Side-chain swaps in a minibinder for Arabidopsis nicotinamidase 1

The target was nicotinamidase 1 from Arabidopsis thaliana, an enzyme that converts nicotinamide to nicotinic acid.

Target sequence: MANHETIFDQLKKQIPVDEEEPLILNRDSSVGLVIVDVVNGFCTIGSGNMAPTKHNEQISKMVEESAKLAREFCDRKWPVLAFIDSHHPDIPERPYPPHCIIGTEESELVPALKWLESEDCATLRRKDCINGFVGSMESDGSNVFVDWVKEKQIKVIVVVGICTDICVFDFVATALSARNHGVLSPVEDVVVYSRGCATFDLPLHVAKDIKGAQAHPQELMHHVGLYMAKGRGAQVVSKISFET

Starting binder, 63 residues: SEEIEAKIDELYALLQVQREKLNEAIARYQATGDKEAYDAKLREYNEITAPLRRRIDELEALR

Modelled complex:
Amino acid sequence: MANHETIFDQLKKQIPVDEEEPLILNRDSSVGLVIVDVVNGFCTIGSGNMAPTKHNEQISKMVEESAKLAREFCDRKWPVLAFIDSHHPDIPERPYPPHCIIGTEESELVPALKWLESEDCATLRRKDCINGFVGSMESDGSNVFVDWVKEKQIKVIVVVGICTDICVFDFVATALSARNHGVLSPVEDVVVYSRGCATFDLPLHVAKDIKGAQAHPQELMHHVGLYMAKGRGAQVVSKISFET
Amino acid sequence: SEEIEAKIDELYALLQVQREKLNEAIARYQATGDKEAYDAKLREYNEITAPLRRRIDELEALR
């Protein structure tokens, strides 16, 4: 077993995500942390239609790493923005089953991050769509995320959360486009912390018995999500260090 | 132990039953627009599931 490569191992070699230089952060980094959808409805066993049905190591590790990083930021009074997937029961999000419905635990931060609700450094933004950038838009044309970046004078965005290839990727790709278009000043860099990201697993034999479902091999799709984010101009790092 | 894990599995099954009832309430709300009926079902869902989740958390701490 140890000497046999899986098909996924072979495919990952064709689309490498190189080991990145460690990201070193200090008081002059002008950095903000964005936490995408680390909520019970995606992360806590048995908490709804989109939650894991049993222990999932990638998701558990992502929750742990996201909470550690959030603590480091808040201890330093560095800005944090947490997106919380939040749907009204009368507005379905096609093609998904009902999930993260407002008023349920599914639409609440996981226990490991609940303390963010009491932190002055943290901004909590409920969103009703996959894309946190789009979900930050207000009816008057303003954008909560863009305003947060400008107000906090953020040059570097560090992104963690779920799902690597879906909500995380959509946000990262859109933020990079907004930077290039000149509407996300002063952001210079978007950094994806790979250990703080996860996606879900849906094997083919399960998916074929669910009408409209698409199979989703977790390890491969996580890797592809990181690869695509890097291709769009994000930095992808597996280590973050803090200087005094 | 096997006894703790069996109890946890039973509690997850009970959570799943409540989730199915909430799914039905959501579908009814989308079909009828009856927000008061939905709010009552949501309140029932939260009242029943909160103690089930707390019990799961207690048992998980013993594993």

The site lay on target loops: T44 to N49, a proline-rich patch around P89 and P98, and I101 to E106, which ends in glutamates. The binder faced them with helix 1 (Y12, R19, N23, I26, Y29, Q30) and helix 2 (Y38, L42, Y45, N46, R53). Every structure and binding outcome here was computed, not measured. Each step swapped binder residues in the parent, meaning the best design so far.

1. R19Q, in helix 1, was roughly neutral for predicted binding. Glutamine still lay against target G48 and N49, but the salt bridge to target E106 was gone, and binder Y12 left target G46. That bridge seemed dispensable. The starting design remained the parent.

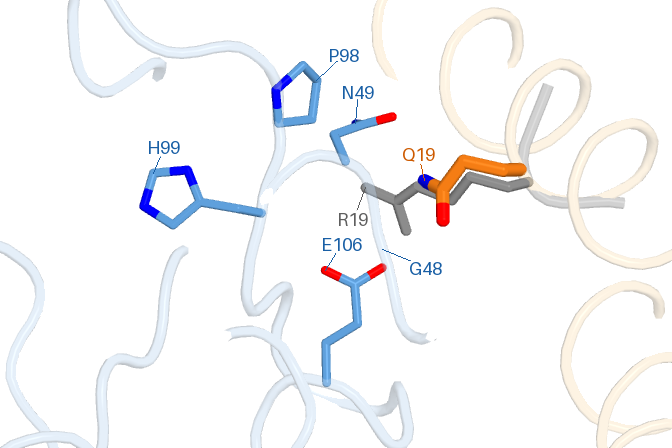
R19Q near target G48, N49 and E106, with the old side chain gray, the new one orange and target residues blue. In every panel, a dashed line is a polar contact in that particular model; the discussion ignores those that don't recur across predictions.

2. After Y29K+Y45W+R53A, the modelled interface was far less stable. In the parent, binder Y29 had covered target P89 and D90, Y45 had met target T104, and R53 had made hydrogen bonds to target I45 and S47 and a salt bridge to target E105. The variant could not be placed reliably, and no single swap could be blamed.

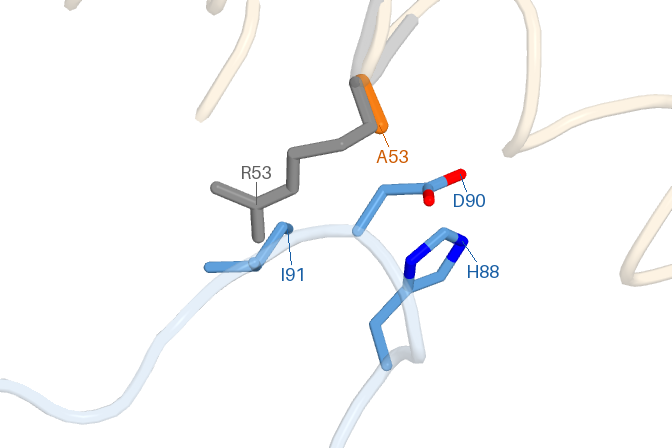
R53A, with the old binder overlaid on the new pose, near target H88, D90 and I91.

3. With R19N+N23L, the binder was predicted to bind far less avidly. No dependable arrangement emerged. Leucine could not reproduce the side-chain hydrogen bond from binder N23 to target N49, and asparagine at 19 may have been too short to reach that loop.

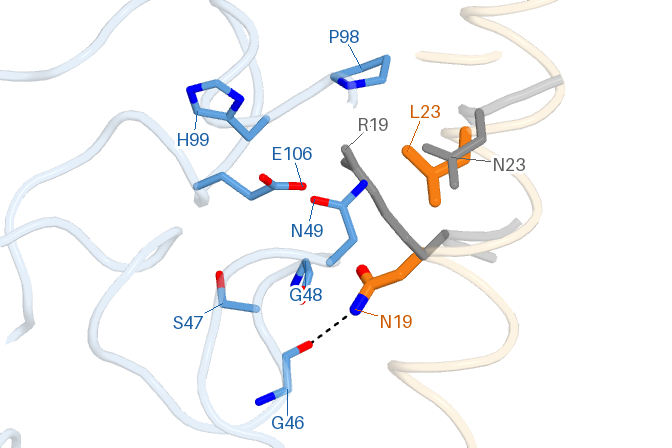
R19N+N23L near target G48, N49 and E106.

4. L22N+Y38F amounted to a large downgrade in predicted binding. Binder L22 had only grazed target T104, while Y38 had rested on target P89. The new placement was uncertain. A polar residue at 22 or the missing hydroxyl at 38 might have unsettled the helices.

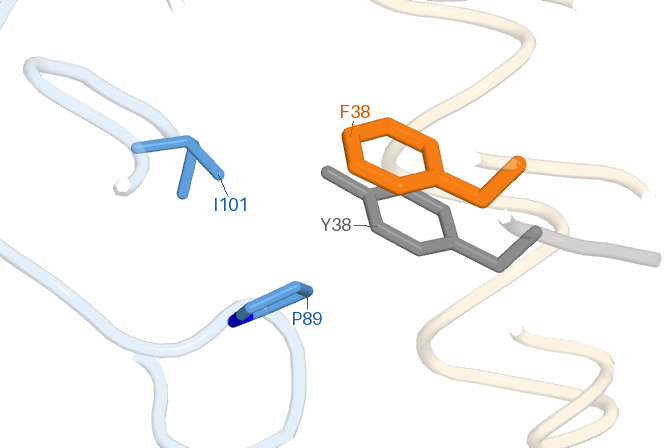
Y38F near target P89 and I101.

5. After L15K+R19Q, the modelled interface was more stable, and this design became the parent. In helix 1, L15 had scarcely reached target G46. Lysine lay against it, hydrogen-bonded to its backbone and formed a salt bridge with target E105. Binder Q19 again kept target G48 and N49 while giving up E106. Since R19Q alone had been neutral, the long, positive lysine probably supplied the gain, at least alongside glutamine.

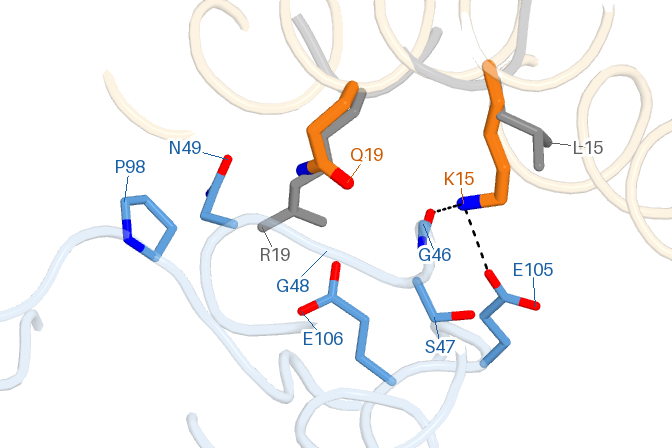
L15K+R19Q near target G46, G48, N49, E105 and E106.

6. With K15H+I26Y+Y29E, the binder was expected to bind far less avidly. It found no convincing position. Histidine lacked lysine's reach, tyrosine added bulk where binder I26 had fitted against target P89, P98 and I101, and glutamate put negative charge near target D90. Any of these could have contributed.

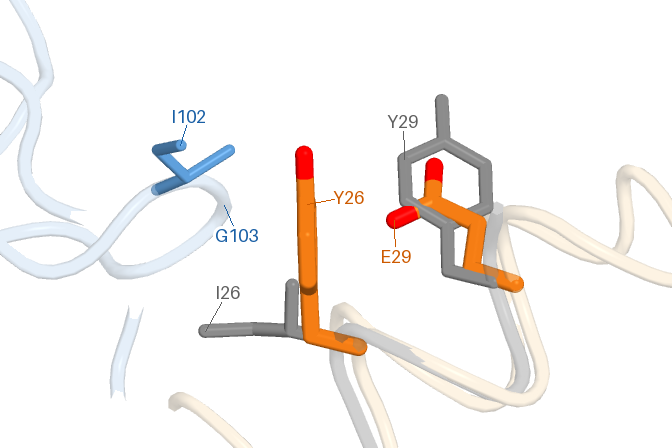
I26Y+Y29E, with the old binder overlaid on the new pose, near target I102 and G103.

7. L42D, in helix 2, was a severe downgrade to computed binding. The leucine had only brushed target I102, G103 and T104, yet with aspartate the docking became unreliable. A charge in a partly buried spot may have disturbed the binder's own packing.

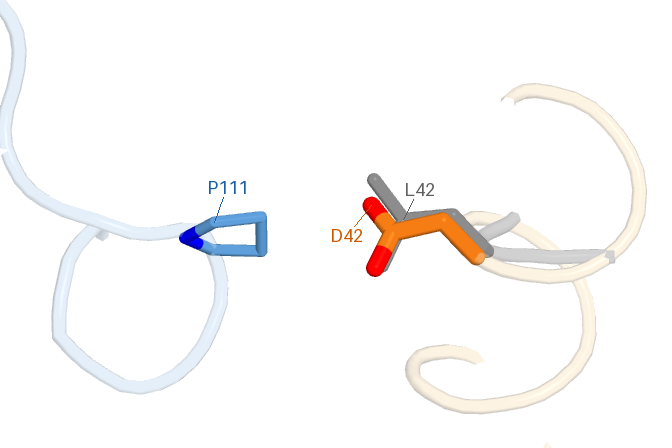
L42D, with the old binder overlaid on the new pose, near target P111.

8. The predicted interface after Q30R was slightly more stable, and the swap was carried forward. This helix 1 position kept its hydrogen bond to the target P89 backbone and its contact with target D90. The longer arginine also reached target P92, and its charge plausibly suited the nearby aspartate.

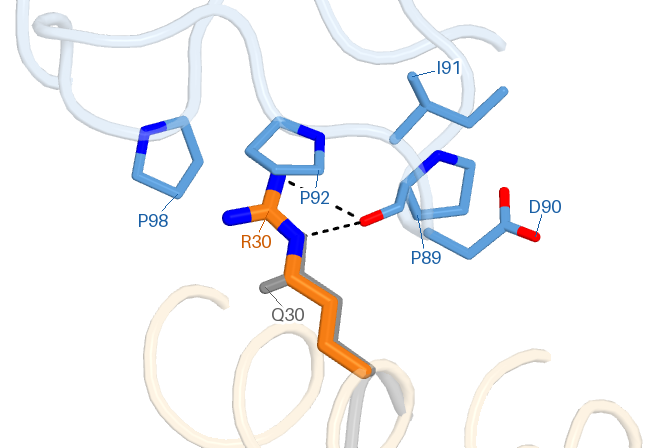
Q30R near target P89, D90 and P92.

9. With E47R, in helix 2, the binder was predicted to bind less avidly. Neither side chain touched the target consistently. Binder Y12 lost target G46, and binder Q19 lost target G48 and N49, suggesting an indirect effect whose cause the contacts did not reveal.

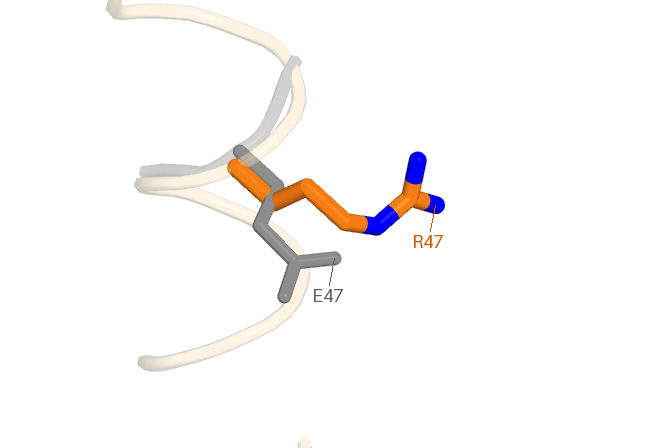
E47R, with no target residue close enough to be drawn.

10. K15L+Q19R+E20A counted as a downgrade to modelled binding. Leucine gave up lysine's bonds to target G46 and E105. Arginine bridged to target E106 and hydrogen-bonded to the target P98 backbone, but binder N23 lost its bond to target N49. Position 20 stayed out of contact, and added packing by binder Y29, L42 and Y45 did not compensate.

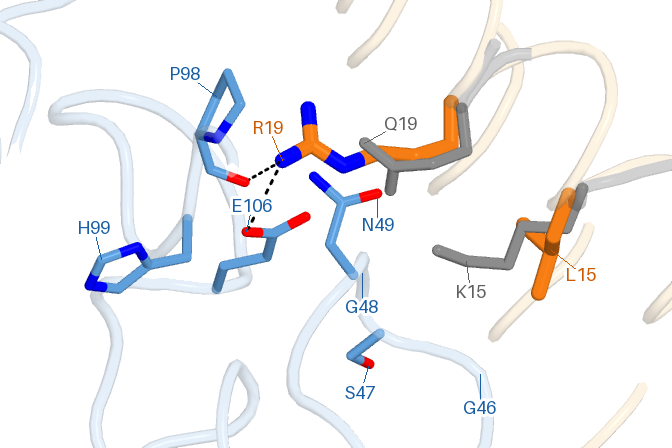
K15L+Q19R near target G46, N49, P98 and E106.

11. After Q19R alone, the computed interface was less stable. Arginine again engaged target P98 and E106, while the hydrogen bonds from binder K15 to target G46 and binder N23 to target N49 disappeared. Arginine and glutamine had been interchangeable in step 1, so arginine's cost may have come from interfering with the nearby lysine.

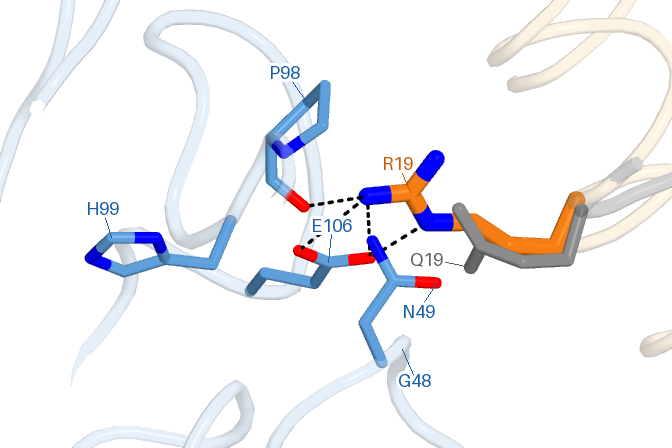
Q19R near target G48, N49, P98 and E106.

12. With K15W, the binder was expected to hold the target far less avidly. Tryptophan leaned on target E105 without lysine's salt bridge or its hydrogen bond to target G46. Contacts shifted elsewhere too: binder Y12 gained a bond to the target I45 backbone as R53 lost its own, and binder R30 left target D90. A bulky, uncharged ring seemed a poor match here.

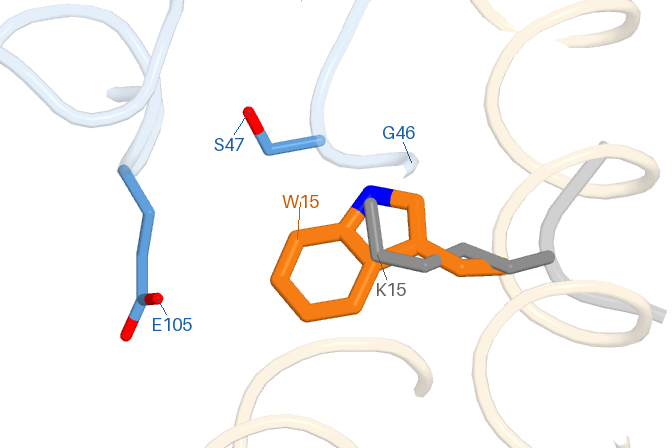
K15W near target G46, S47 and E105.

13. Y12W, in helix 1, was a large downgrade to predicted binding. Tyrosine had rested on target I45 and G46, whereas tryptophan spread across target T44 to S47 and hydrogen-bonded to the I45 backbone. Binder R53, however, lost its bonds to target I45 and S47. The larger ring apparently gained its contacts at that arginine's expense.

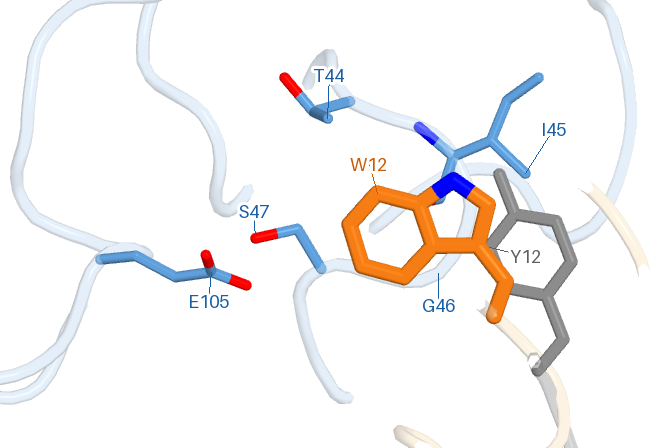
Y12W near target T44, I45, G46 and S47.

14. The modelled interface after K7E+K15L+L22F was less stable. Position 7 made no lasting contact, and phenylalanine at 22 settled against target I101 and T104. Leucine at 15 touched target G46 without lysine's polar bonds, and binder R53 lost its hydrogen bonds to target I45 and S47. Removing the lysine was a likely cause, though it was not isolated.

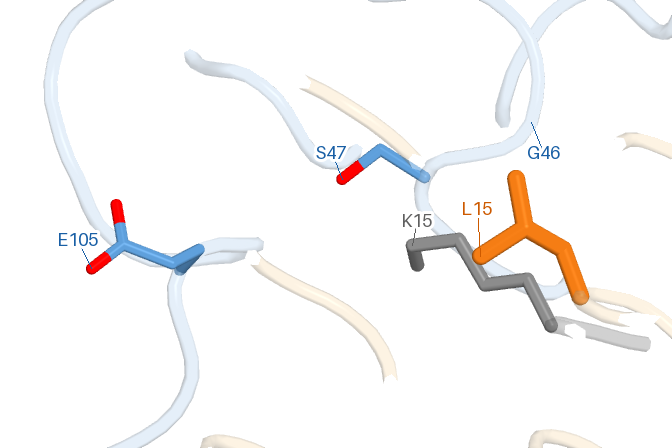
K15L near target G46, S47 and E105.

15. With A6R+L22F+R28S, the binder was predicted to bind slightly more avidly, and it became the parent. Helix 1 positions 6 and 28 had no persistent target contact before or after. Binder F22 covered target I101 and T104, where leucine had only skimmed T104, and binder Y45 joined it on that threonine. Binder I26 lost target P89, and R53 lost its bond to target S47. The ring's broader nonpolar surface plausibly helped, but the other swaps may have shared the credit.

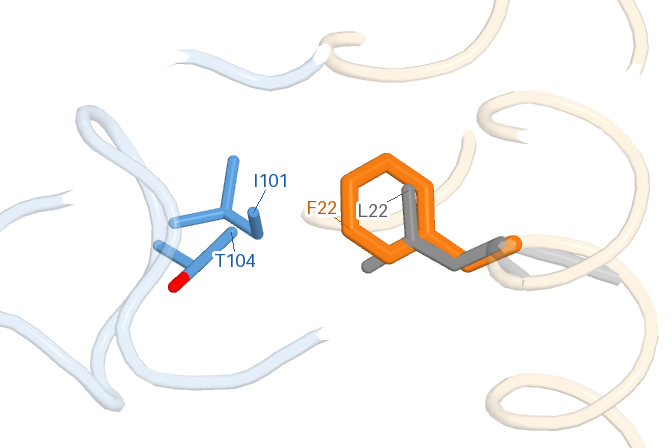
L22F near target I101 and T104.

16. K15L+E20A+E24D came out as a downgrade to computed binding, so the parent stayed. Positions 20 and 24 remained off the interface. Leucine touched target G46 but lacked lysine's hydrogen bond, and binder Y12 and R53 lost their hold on target I45 despite new contacts elsewhere. Every design that gave up K15 had fallen behind its parent.

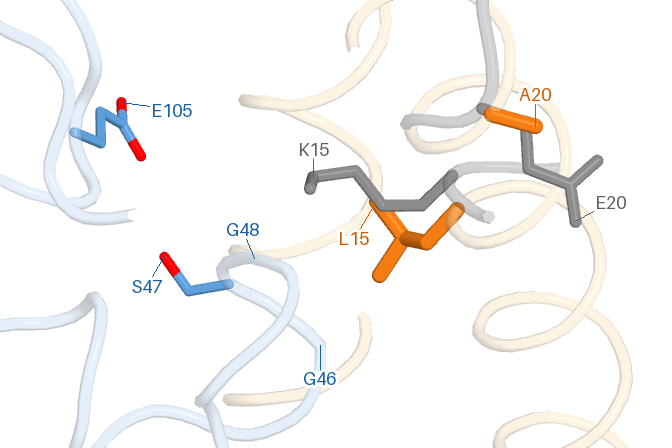
K15L+E20A near target G46, S47, G48 and E105.

The best design came from step 15 and carried A6R+L15K+R19Q+L22F+R28S+Q30R. Its predicted binding was far better than the starting design's, with moderate confidence in the modelled interface.

Final sequence: SEEIERKIDELYALKQVQQEKFNEAIASYRATGDKEAYDAKLREYNEITAPLRRRIDELEALR

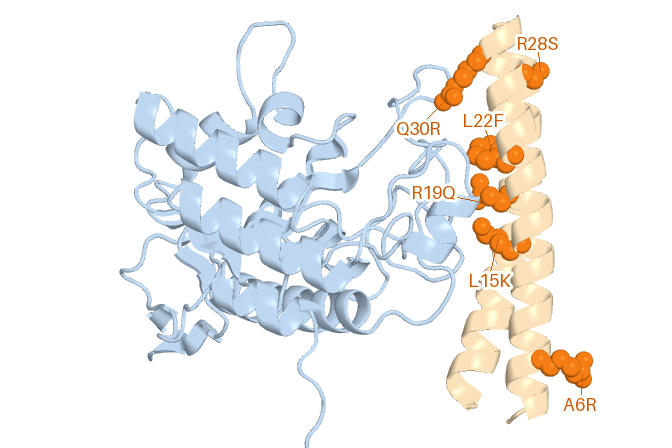
The whole final complex, with the target pale blue, the binder pale orange and side chains that differ from the start as orange spheres.

Overall, the predictions favored a binder that offered hydrogen bonds to exposed loop backbone: K15 to target G46, R30 to target P89, N46 to target G103 and R53 to target I45. Long, positive side chains suited positions 15, 30 and 53, near target E105 and D90, although in the final model R53 kept a salt bridge to E105 and K15 did not. Neutral amides at binder 19 and 23 suited target G48 and N49. Aromatic and nonpolar binder residues supplied the packing: Y12 on target I45 and G46, F22 and Y45 around target T104, and I26, Y29 and Y38 on the target's prolines.

The predictions disfavored tryptophan at binder 12 or 15, arginine at 19 alongside K15, aspartate at 42 and arginine at 47. Combined swaps involving 23, 26, 29, 38, 45 or 53 also fared badly, without showing which position mattered. Extra contacts generally failed to pay when they displaced existing hydrogen bonds to the target's backbone.